# How nanobody edits play out against a tRNA-specific adenosine deaminase

The target is a tRNA-specific adenosine deaminase from Pseudomonadota, an enzyme that converts adenosine to inosine in tRNA. The site spans its N-terminal helix, neighboring strands and part of a later helix. The binder is a 114-residue nanobody (VHH).

Target sequence: MSCAFSEARAAMERGEVPVGAVIVRNGKILSFAGNQTLGDRDPTSHAEILAIRRACSAENSERLTGCDLYVTLEPCAMCAAAISFARLRRLYFAAPDPKGGAVEHGARFFSQPTCHHAPEIYGGIRALEAAEMLTSFFLSRR

Starting nanobody: QVQLQESGGGLVQAGGSLRLSCAASGSSIENDAVGWYRQAPGKQREFVAISVYRQSRYAGSVKGRFTISRDNAKNTVYLQMNSLEPEDTAVYYCNVLTVFDEYWGQGTQVTVSA

Structure prediction before any mutation:
Amino acid sequence: MSCAFSEARAAMERGEVPVGAVIVRNGKILSFAGNQTLGDRDPTSHAEILAIRRACSAENSERLTGCDLYVTLEPCAMCAAAISFARLRRLYFAAPDPKGGAVEHGARFFSQPTCHHAPEIYGGIRALEAAEMLTSFFLSRR
Amino acid sequence: QVQLQESGGGLVQAGGSLRLSCAASGSSIENDAVGWYRQAPGKQREFVAISVYRQSRYAGSVKGRFTISRDNAKNTVYLQMNSLEPEDTAVYYCNVLTVFDEYWGQGTQVTVSA
């Protein structure tokens, strides 16, 4: 999780929403990314999406079987779908997102009958630290 | 716990080259993301290069001139800097990201004279 928080802080320093993601297999970091929606001028450039794309490129594969994703914020529906398509083994997330999340909130993507692959899910890891970073970011942008 | 020590900085004329080294001790870094950042006086720290798994990424301002590499047997990360420009003048920091922790070196000064 520390790598994901480092990327979240780096995203904040760029003026991006402070969300970071890291993909790991067998203790080895395969990829990591922070939010880049403003920098890329792309609404889909979420930390999870970028991390998945980078790991798939490194593996020369569209699947990340046996890999775990660590992310600082509960994934939205778009990222939850990407996680499912990539066949990720585990999802760890820090802060819940009642407004935009789709794992424990909103769409609850992995519980839907049309979701054909769901990772093991572990939320709330260092949730307070992640929430404080997000709150600080949004207050500084008022 | 990983401890990082940078070396190889110094004064060089524009167009010159330097190779920075970052020796890691305490733990192997072969499974980690390793990188270089820099901070010029009065500016924010900025990304330079990162090596993770089978990929390397570079800031646009250094792409084609700088090359990150590592030697896992020596537990060491390198930054080869070619075609140096005065704008490359900064303190260069080594960074290691593990699954659990983040580590920074003390920094090494690079000064490029016109």

Every structure here is modelled, and every effect comes from comparing predicted interfaces, not from measurement. Numbering runs sequentially along each chain, without an antibody scheme. All edits are to the binder, and each design is built on and compared with the running best, initially the starting nanobody.

## Design 1

Changing Val52 to Ile and Gln55 to Tyr in CDR2, with Phe100 to Tyr in CDR3, is computed to be unfavorable. Originally, Val52 rests against the target's Ile29 and Phe32, Gln55 hydrogen-bonds to its Ser57 and Arg54 backbone, and Phe100 makes a backbone hydrogen bond to its Ser2. The variant cannot be placed reliably. All the replacements are larger, so crowding is plausible.

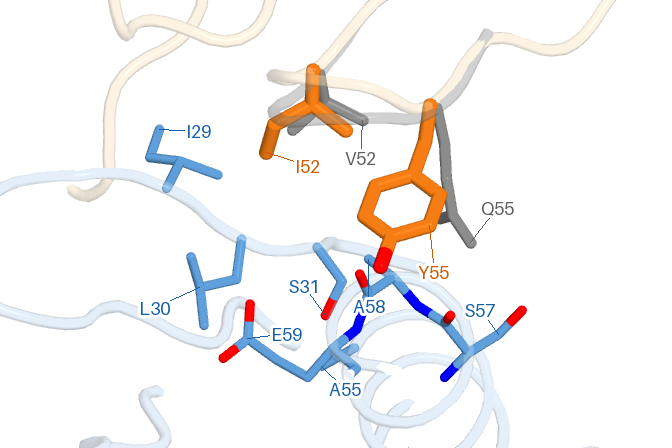
Gln55 to Tyr and Val52 to Ile, overlaid on the earlier pose near target Ile29, Ser57 and Ala58, with old side chains gray, new ones orange and target residues blue. In every panel, a dashed line is a polar contact in that particular model; the text counts only contacts that most of the models share.

## Design 2

Asn31 to Met in CDR1, together with Tyr53 to Gln in CDR2, is expected to reduce affinity. Asn31 lies against target Lys28 and pairs backbones with target Ile29. Tyr53 contacts the target's Lys28, Leu30, Ala58 and Glu59, hydrogen-bonding to the last. No dependable pose emerges. Gln may be a poor substitute for that broad ring, though Met31 could also contribute.

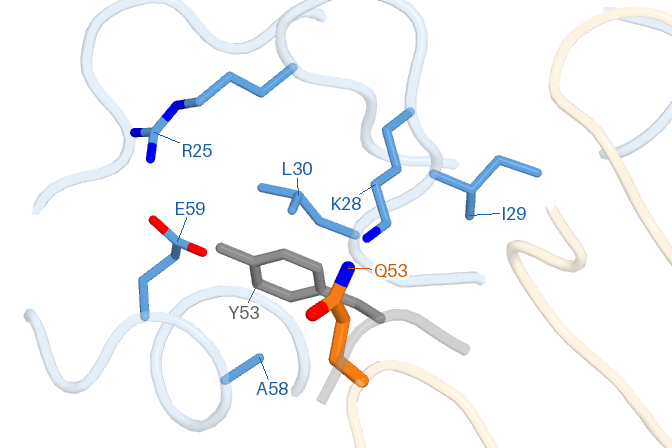
Tyr53 to Gln beside target Lys28, Leu30, Ala58 and Glu59.

## Design 3

On its own, Glu102 to Tyr in CDR3 is computed to be unfavorable. Glu102 hydrogen-bonds to target Ser6, whereas the Tyr variant has no trustworthy placement. This stretch of helix may suit a flexible carboxylate better than a bulky ring.

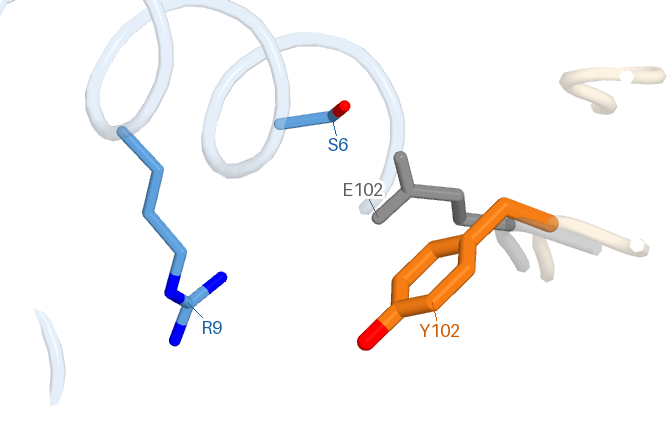
Glu102 to Tyr near target Ser6 and Arg9.

## Design 4

Combining Tyr53 to Leu with the CDR3 edits Leu97 to Gly and Val99 to Trp is expected to reduce affinity. Leu97 normally contacts target Cys3 and Phe32, while Val99 sits against target Val24 and pairs backbones with target Met1. The new binding mode is uncertain. Losing the Tyr53 hydroxyl, removing the Leu97 side chain or overfilling position 99 could each be responsible.

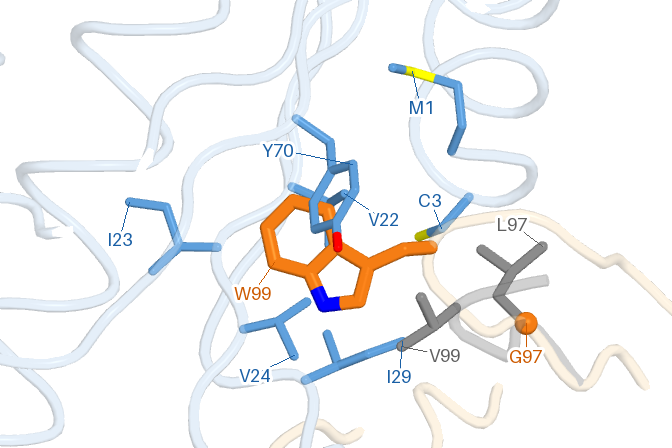
Val99 to Trp and Leu97 to Gly, overlaid on the earlier pose near target Met1, Cys3 and Val24.

## Design 5

With Asn31 to Asp and Phe100 to Leu, predicted affinity is essentially unchanged. Asp31 keeps the earlier contacts and adds a salt bridge to target Lys28, while Leu100 preserves the backbone bond to target Ser2. The charge pair may gain little because it must compete with water. The starting nanobody remains the running best.

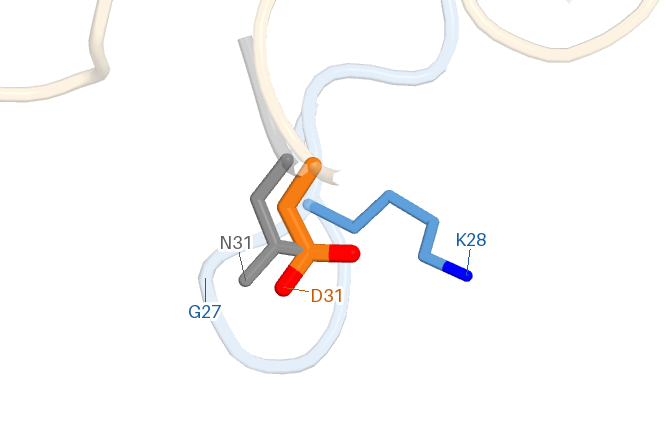
Asn31 to Asp beside target Gly27 and Lys28.

## Design 6

The CDR2 pair Val52 to Leu and Arg57 to Lys is computed to be unfavorable. Binder Arg57 starts near the like-charged target Arg54, and Lys retains that charge. Leu adds bulk where Val52 meets target Ile29 and Phe32. As with Ile52, the complex cannot be modelled with confidence, suggesting limited room, although neither enlargement is tested alone.

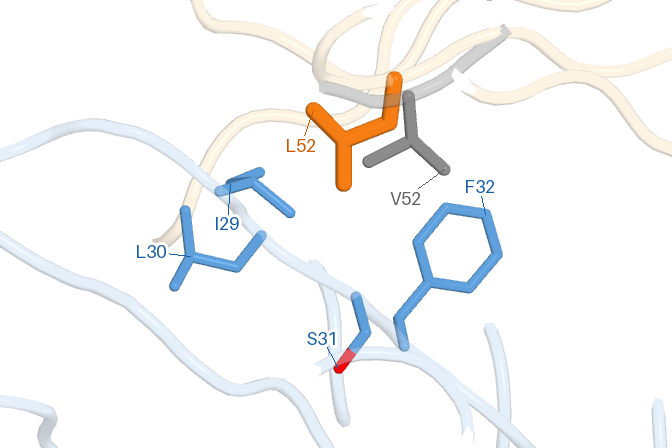
Val52 to Leu, overlaid on the earlier pose near target Ile29 and Phe32.

## Design 7

Val52 to Ala alone is expected to enhance affinity, and it becomes the running best. Ala still reaches target Ile29 and Phe32, while its neighbors rearrange. Binder Gln55 leaves target Ala58 to lie against target Phe32 and hydrogen-bond to its backbone. Binder Val99 picks up target Tyr70, and binder Arg57 escapes target Arg54, although binder Ala33 loses target Phe32. The smaller side chain probably lets CDR2 settle more comfortably against the strand.

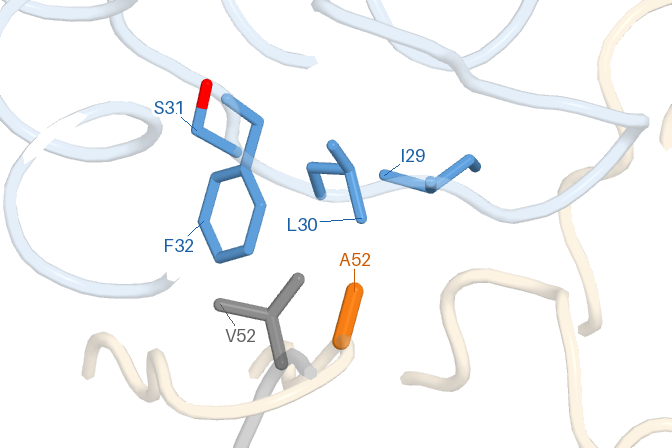
Val52 to Ala beside target Ile29, Leu30, Ser31 and Phe32.

## Design 8

Ser51 to Val in CDR2, with Leu97 to Trp and Val99 to Phe, is computed to be strongly unfavorable. Beforehand, Ser51 only grazes target Phe32, Leu97 contacts target Ser2 and Cys3, and Val99 nestles against target Val24 and Tyr70. Afterward, there is no credible pose to inspect. The added rings may be more than CDR3 can accommodate here.

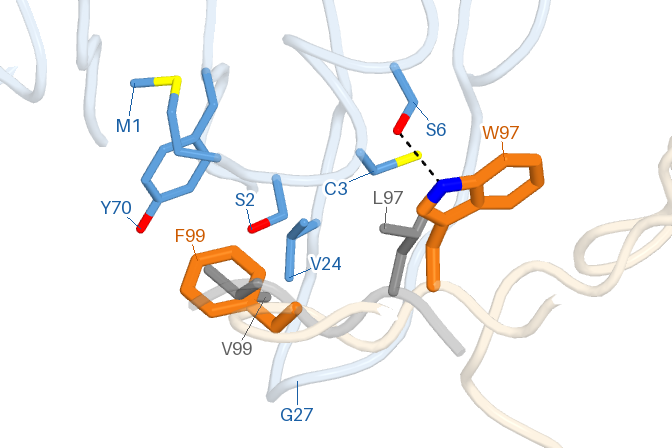
Val99 to Phe and Leu97 to Trp near target Ser2, Cys3, Val24 and Tyr70.

## Design 9

Ile50 to Leu in CDR2 plus Leu97 to Phe is computed to be favorable, and both edits carry forward. Leu50 stays on target Phe32, while Phe97 extends the contact with target Ser2 and Cys3 to Ser6. Binder Arg57, Val99 and Glu102 gain contacts with target Phe32, Gly27 and Ser2, respectively.

Broader coverage of the helix and strand may outweigh the losses: binder Phe100 gives up its backbone bond to target Ser2, and binder Glu102 its salt bridge to target Arg9. Neither edit can take sole credit.

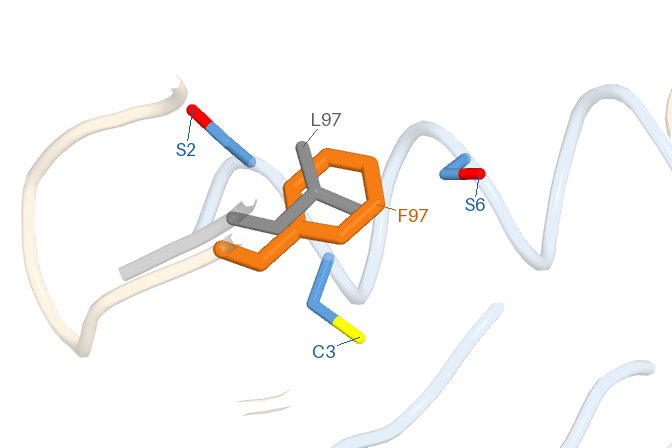
Leu97 to Phe against target Ser2, Cys3 and Ser6.

## Design 10

Making Leu50 to Ile, Phe97 to Gln and Phe100 to Ile together is expected to reduce affinity. Ile50 still meets target Phe32, but binder Arg57 no longer does. Gln97 keeps target Cys3 and hydrogen-bonds to target Ser6, yet loses target Ser2. Position 100 trades a faint contact with target Tyr70 for one with target Ser2. The new hydrogen bond apparently cannot make up for the lost packing.

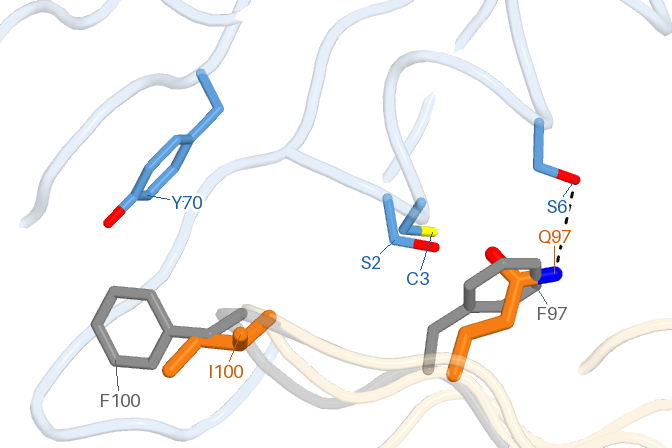
Phe97 to Gln and Phe100 to Ile near target Ser2, Cys3, Ser6 and Tyr70.

## Design 11

Ser51 to Arg, with Thr98 to Lys and Phe100 to Ile in CDR3, is expected to enhance affinity, giving a new running best. Positions 51 and 98 only brush target Phe32 and Ile29, respectively, both before and after, so the contacts reveal no role for the added charges. Ile100 restores the backbone bond to target Ser2. That may help, but it depends on context, since Ile100 lacks this bond in design 10.

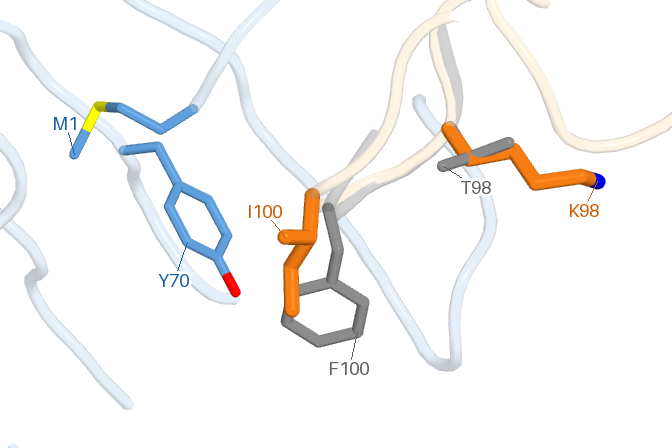
Phe100 to Ile and Thr98 to Lys, with target Met1 and Tyr70.

## Design 12

The combination of Asn31 to Tyr, Leu50 to Lys and Val99 to Leu is computed to be highly unfavorable. Tyr31 keeps the old contacts and adds target Gly27. Lys50 stays on target Phe32, gaining a hydrogen bond to target Ser6 and a salt bridge to target Glu7. Meanwhile, position 99 loses target Gly27 and binder Glu102 loses target Ser2. These changes don't readily explain so large a drop, though partly burying a charge at position 50 could be costly.

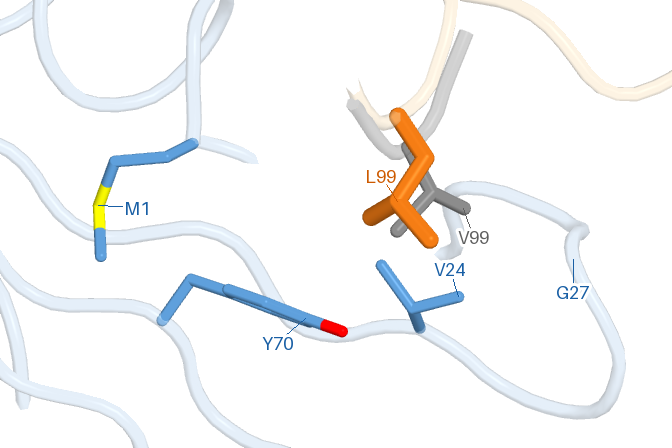
Val99 to Leu near target Met1, Val24, Gly27 and Tyr70.

## Design 13

Reverting Leu50 to Ile, Lys98 to Thr and Ile100 to Phe is expected to reduce affinity sharply. Positions 50 and 98 keep their own contacts, but Phe100 lacks the backbone bond to target Ser2, and binder Glu102 also leaves that residue. Binder Arg57 again loses target Phe32, suggesting that the branching of residue 50 affects how its neighbor fits.

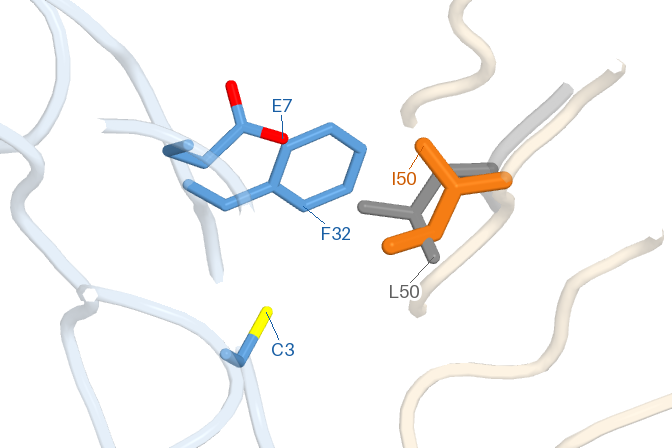
Leu50 to Ile near target Cys3, Glu7 and Phe32.

## Design 14

In CDR2, Arg54 to Glu with Gln55 to Asn is computed to be unfavorable. Position 54 goes from resting on target Ala58 to scarcely reaching it. Asn55 loses both the packing and the backbone hydrogen bond that Gln55 makes with target Phe32. Asn carries the same amide on a chain one carbon shorter, so reach is a likely problem, although Glu54 may share the blame.

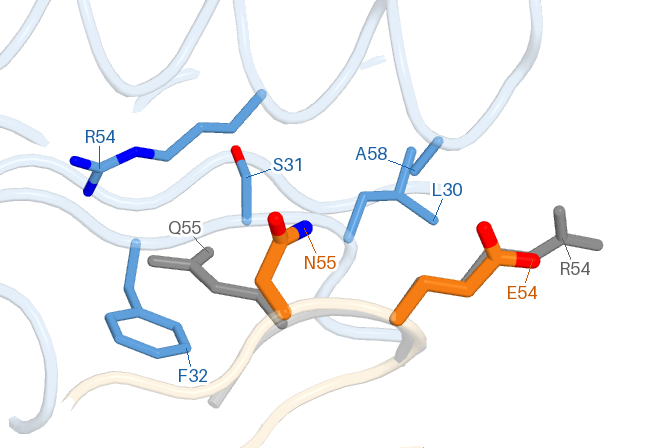
Gln55 to Asn and Arg54 to Glu near target Phe32, Arg54 and Ala58.

## Design 15

Affinity is expected to fall when Leu50 to Ile accompanies Phe97 to Gln. Gln97 hydrogen-bonds to target Ser6 and the Cys3 backbone but no longer covers target Ser2. Ile50 retains target Phe32, while binder Arg57 loses it. Also gone are the bonds from binder framework residue Tyr37 to target Ser6 and from binder Ile100 to target Ser2. As in design 10, the Leu and Phe pairing seems to support the surrounding interface better.

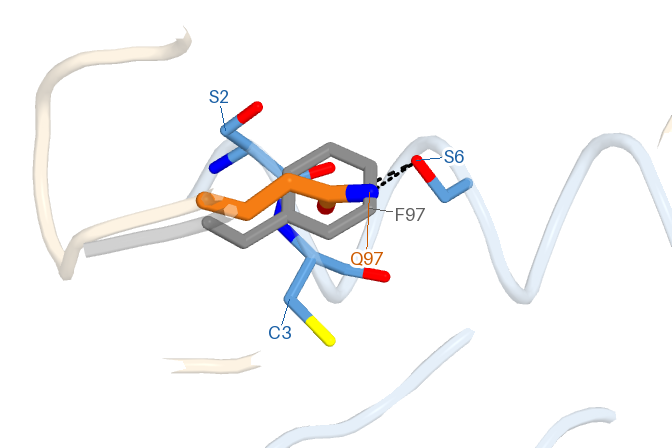
Phe97 to Gln against target Ser2, Cys3 and Ser6.

## Design 16

The single edit Arg54 to Met is computed to be about neutral, and the running best keeps Arg. Met lies against target Ala58 just as Arg does. This suggests that the long, nonpolar part of the side chain supplies the contact and the positive charge is dispensable.

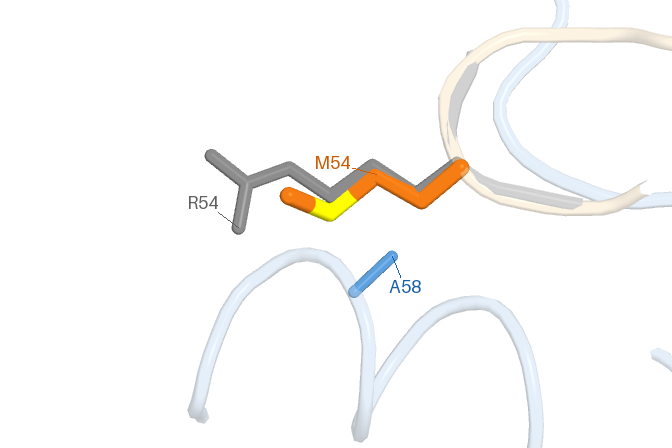
Arg54 to Met beside target Ala58.

## Design 17

Asp32 to Gly in CDR1, with Tyr53 to Trp and Ile100 to Pro, is expected to reduce affinity greatly. Position 32 has only marginal contacts either way. Trp53 keeps target Lys28 and Leu30 but loses target Ala58 and Glu59, including the hydrogen bond.

Pro100 makes no lasting contact, and binder Val99 loses its backbone pairing with target Met1 as well as its contacts with target Gly27 and Tyr70. Proline has no backbone NH and restricts loop shape, so it plausibly disrupts this part of CDR3.

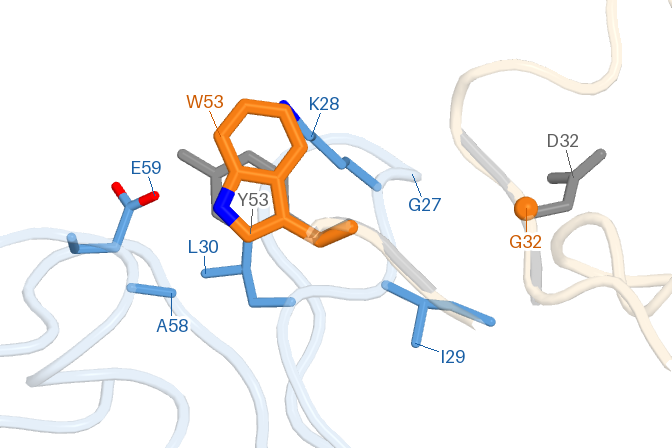
Tyr53 to Trp and Asp32 to Gly near target Lys28, Leu30, Ala58 and Glu59.

## Design 18

The CDR1 edits Asn31 to Phe and Asp32 to Gln are computed to be markedly unfavorable. Phe31 preserves the contacts with target Lys28 and Ile29, and Gln32 turns a glancing contact with target Gly27 into a hydrogen bond to its backbone. Binder Ile100, however, loses its backbone bond to target Ser2. The contacts alone don't account for the size of the decline.

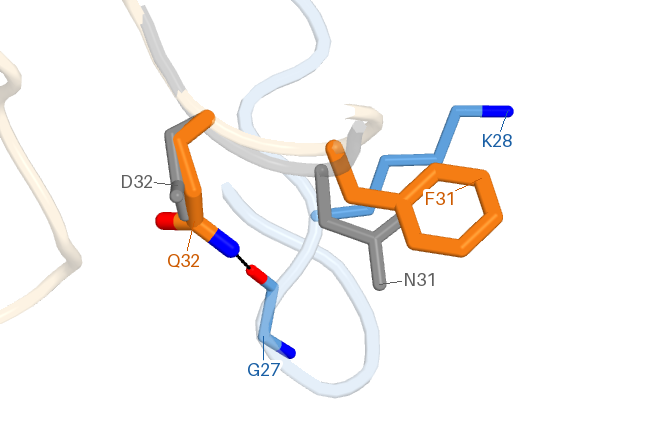
Asn31 to Phe and Asp32 to Gln beside target Gly27 and Lys28.

## What this target wants from a binder

The overall best is design 11, which carries Ile50 to Leu, Ser51 to Arg, Val52 to Ala, Leu97 to Phe, Thr98 to Lys and Phe100 to Ile. Its interface is modelled with confidence and is computed to be far more favorable than the starting one.

Final nanobody: QVQLQESGGGLVQAGGSLRLSCAASGSSIENDAVGWYRQAPGKQREFVALRAYRQSRYAGSVKGRFTISRDNAKNTVYLQMNSLEPEDTAVYYCNVFKVIDEYWGQGTQVTVSA

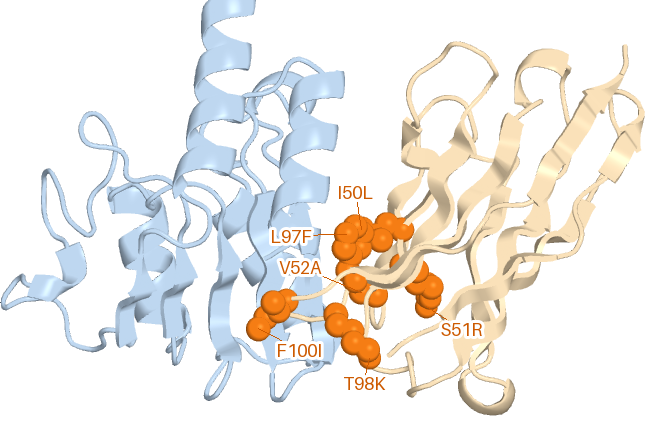
The final complex, with the target pale blue, the binder pale orange and the side chains that differ from the start as orange spheres.

Around target Phe32, the predictions favor a small Ala at binder position 52, Leu at 50, and Gln at 55, long enough to reach the backbone. Binder Arg57 joins this cluster and forms a salt bridge with target Glu7, despite the nearby target Arg14. Binder Tyr53 is worth keeping for linking target Leu30 and Glu59, while position 54 accepts either Arg or Met.

At the target's N-terminal end, they favor Phe at binder position 97 to cover the helix, a compact Val at 99, and backbone hydrogen bonds from Val99 and Ile100. Binder Tyr37 and Glu102 add to this patch. At position 31, Asn or Asp suits the strand edge.

The predictions argue against extra bulk at binder positions 31, 52 and 99, Lys at 50, Pro at 100 and Tyr at 102, although most of these appear only alongside other edits. Overall, they favor close packing and intact backbone pairing over added hydrogen bonds or salt bridges that come at their expense.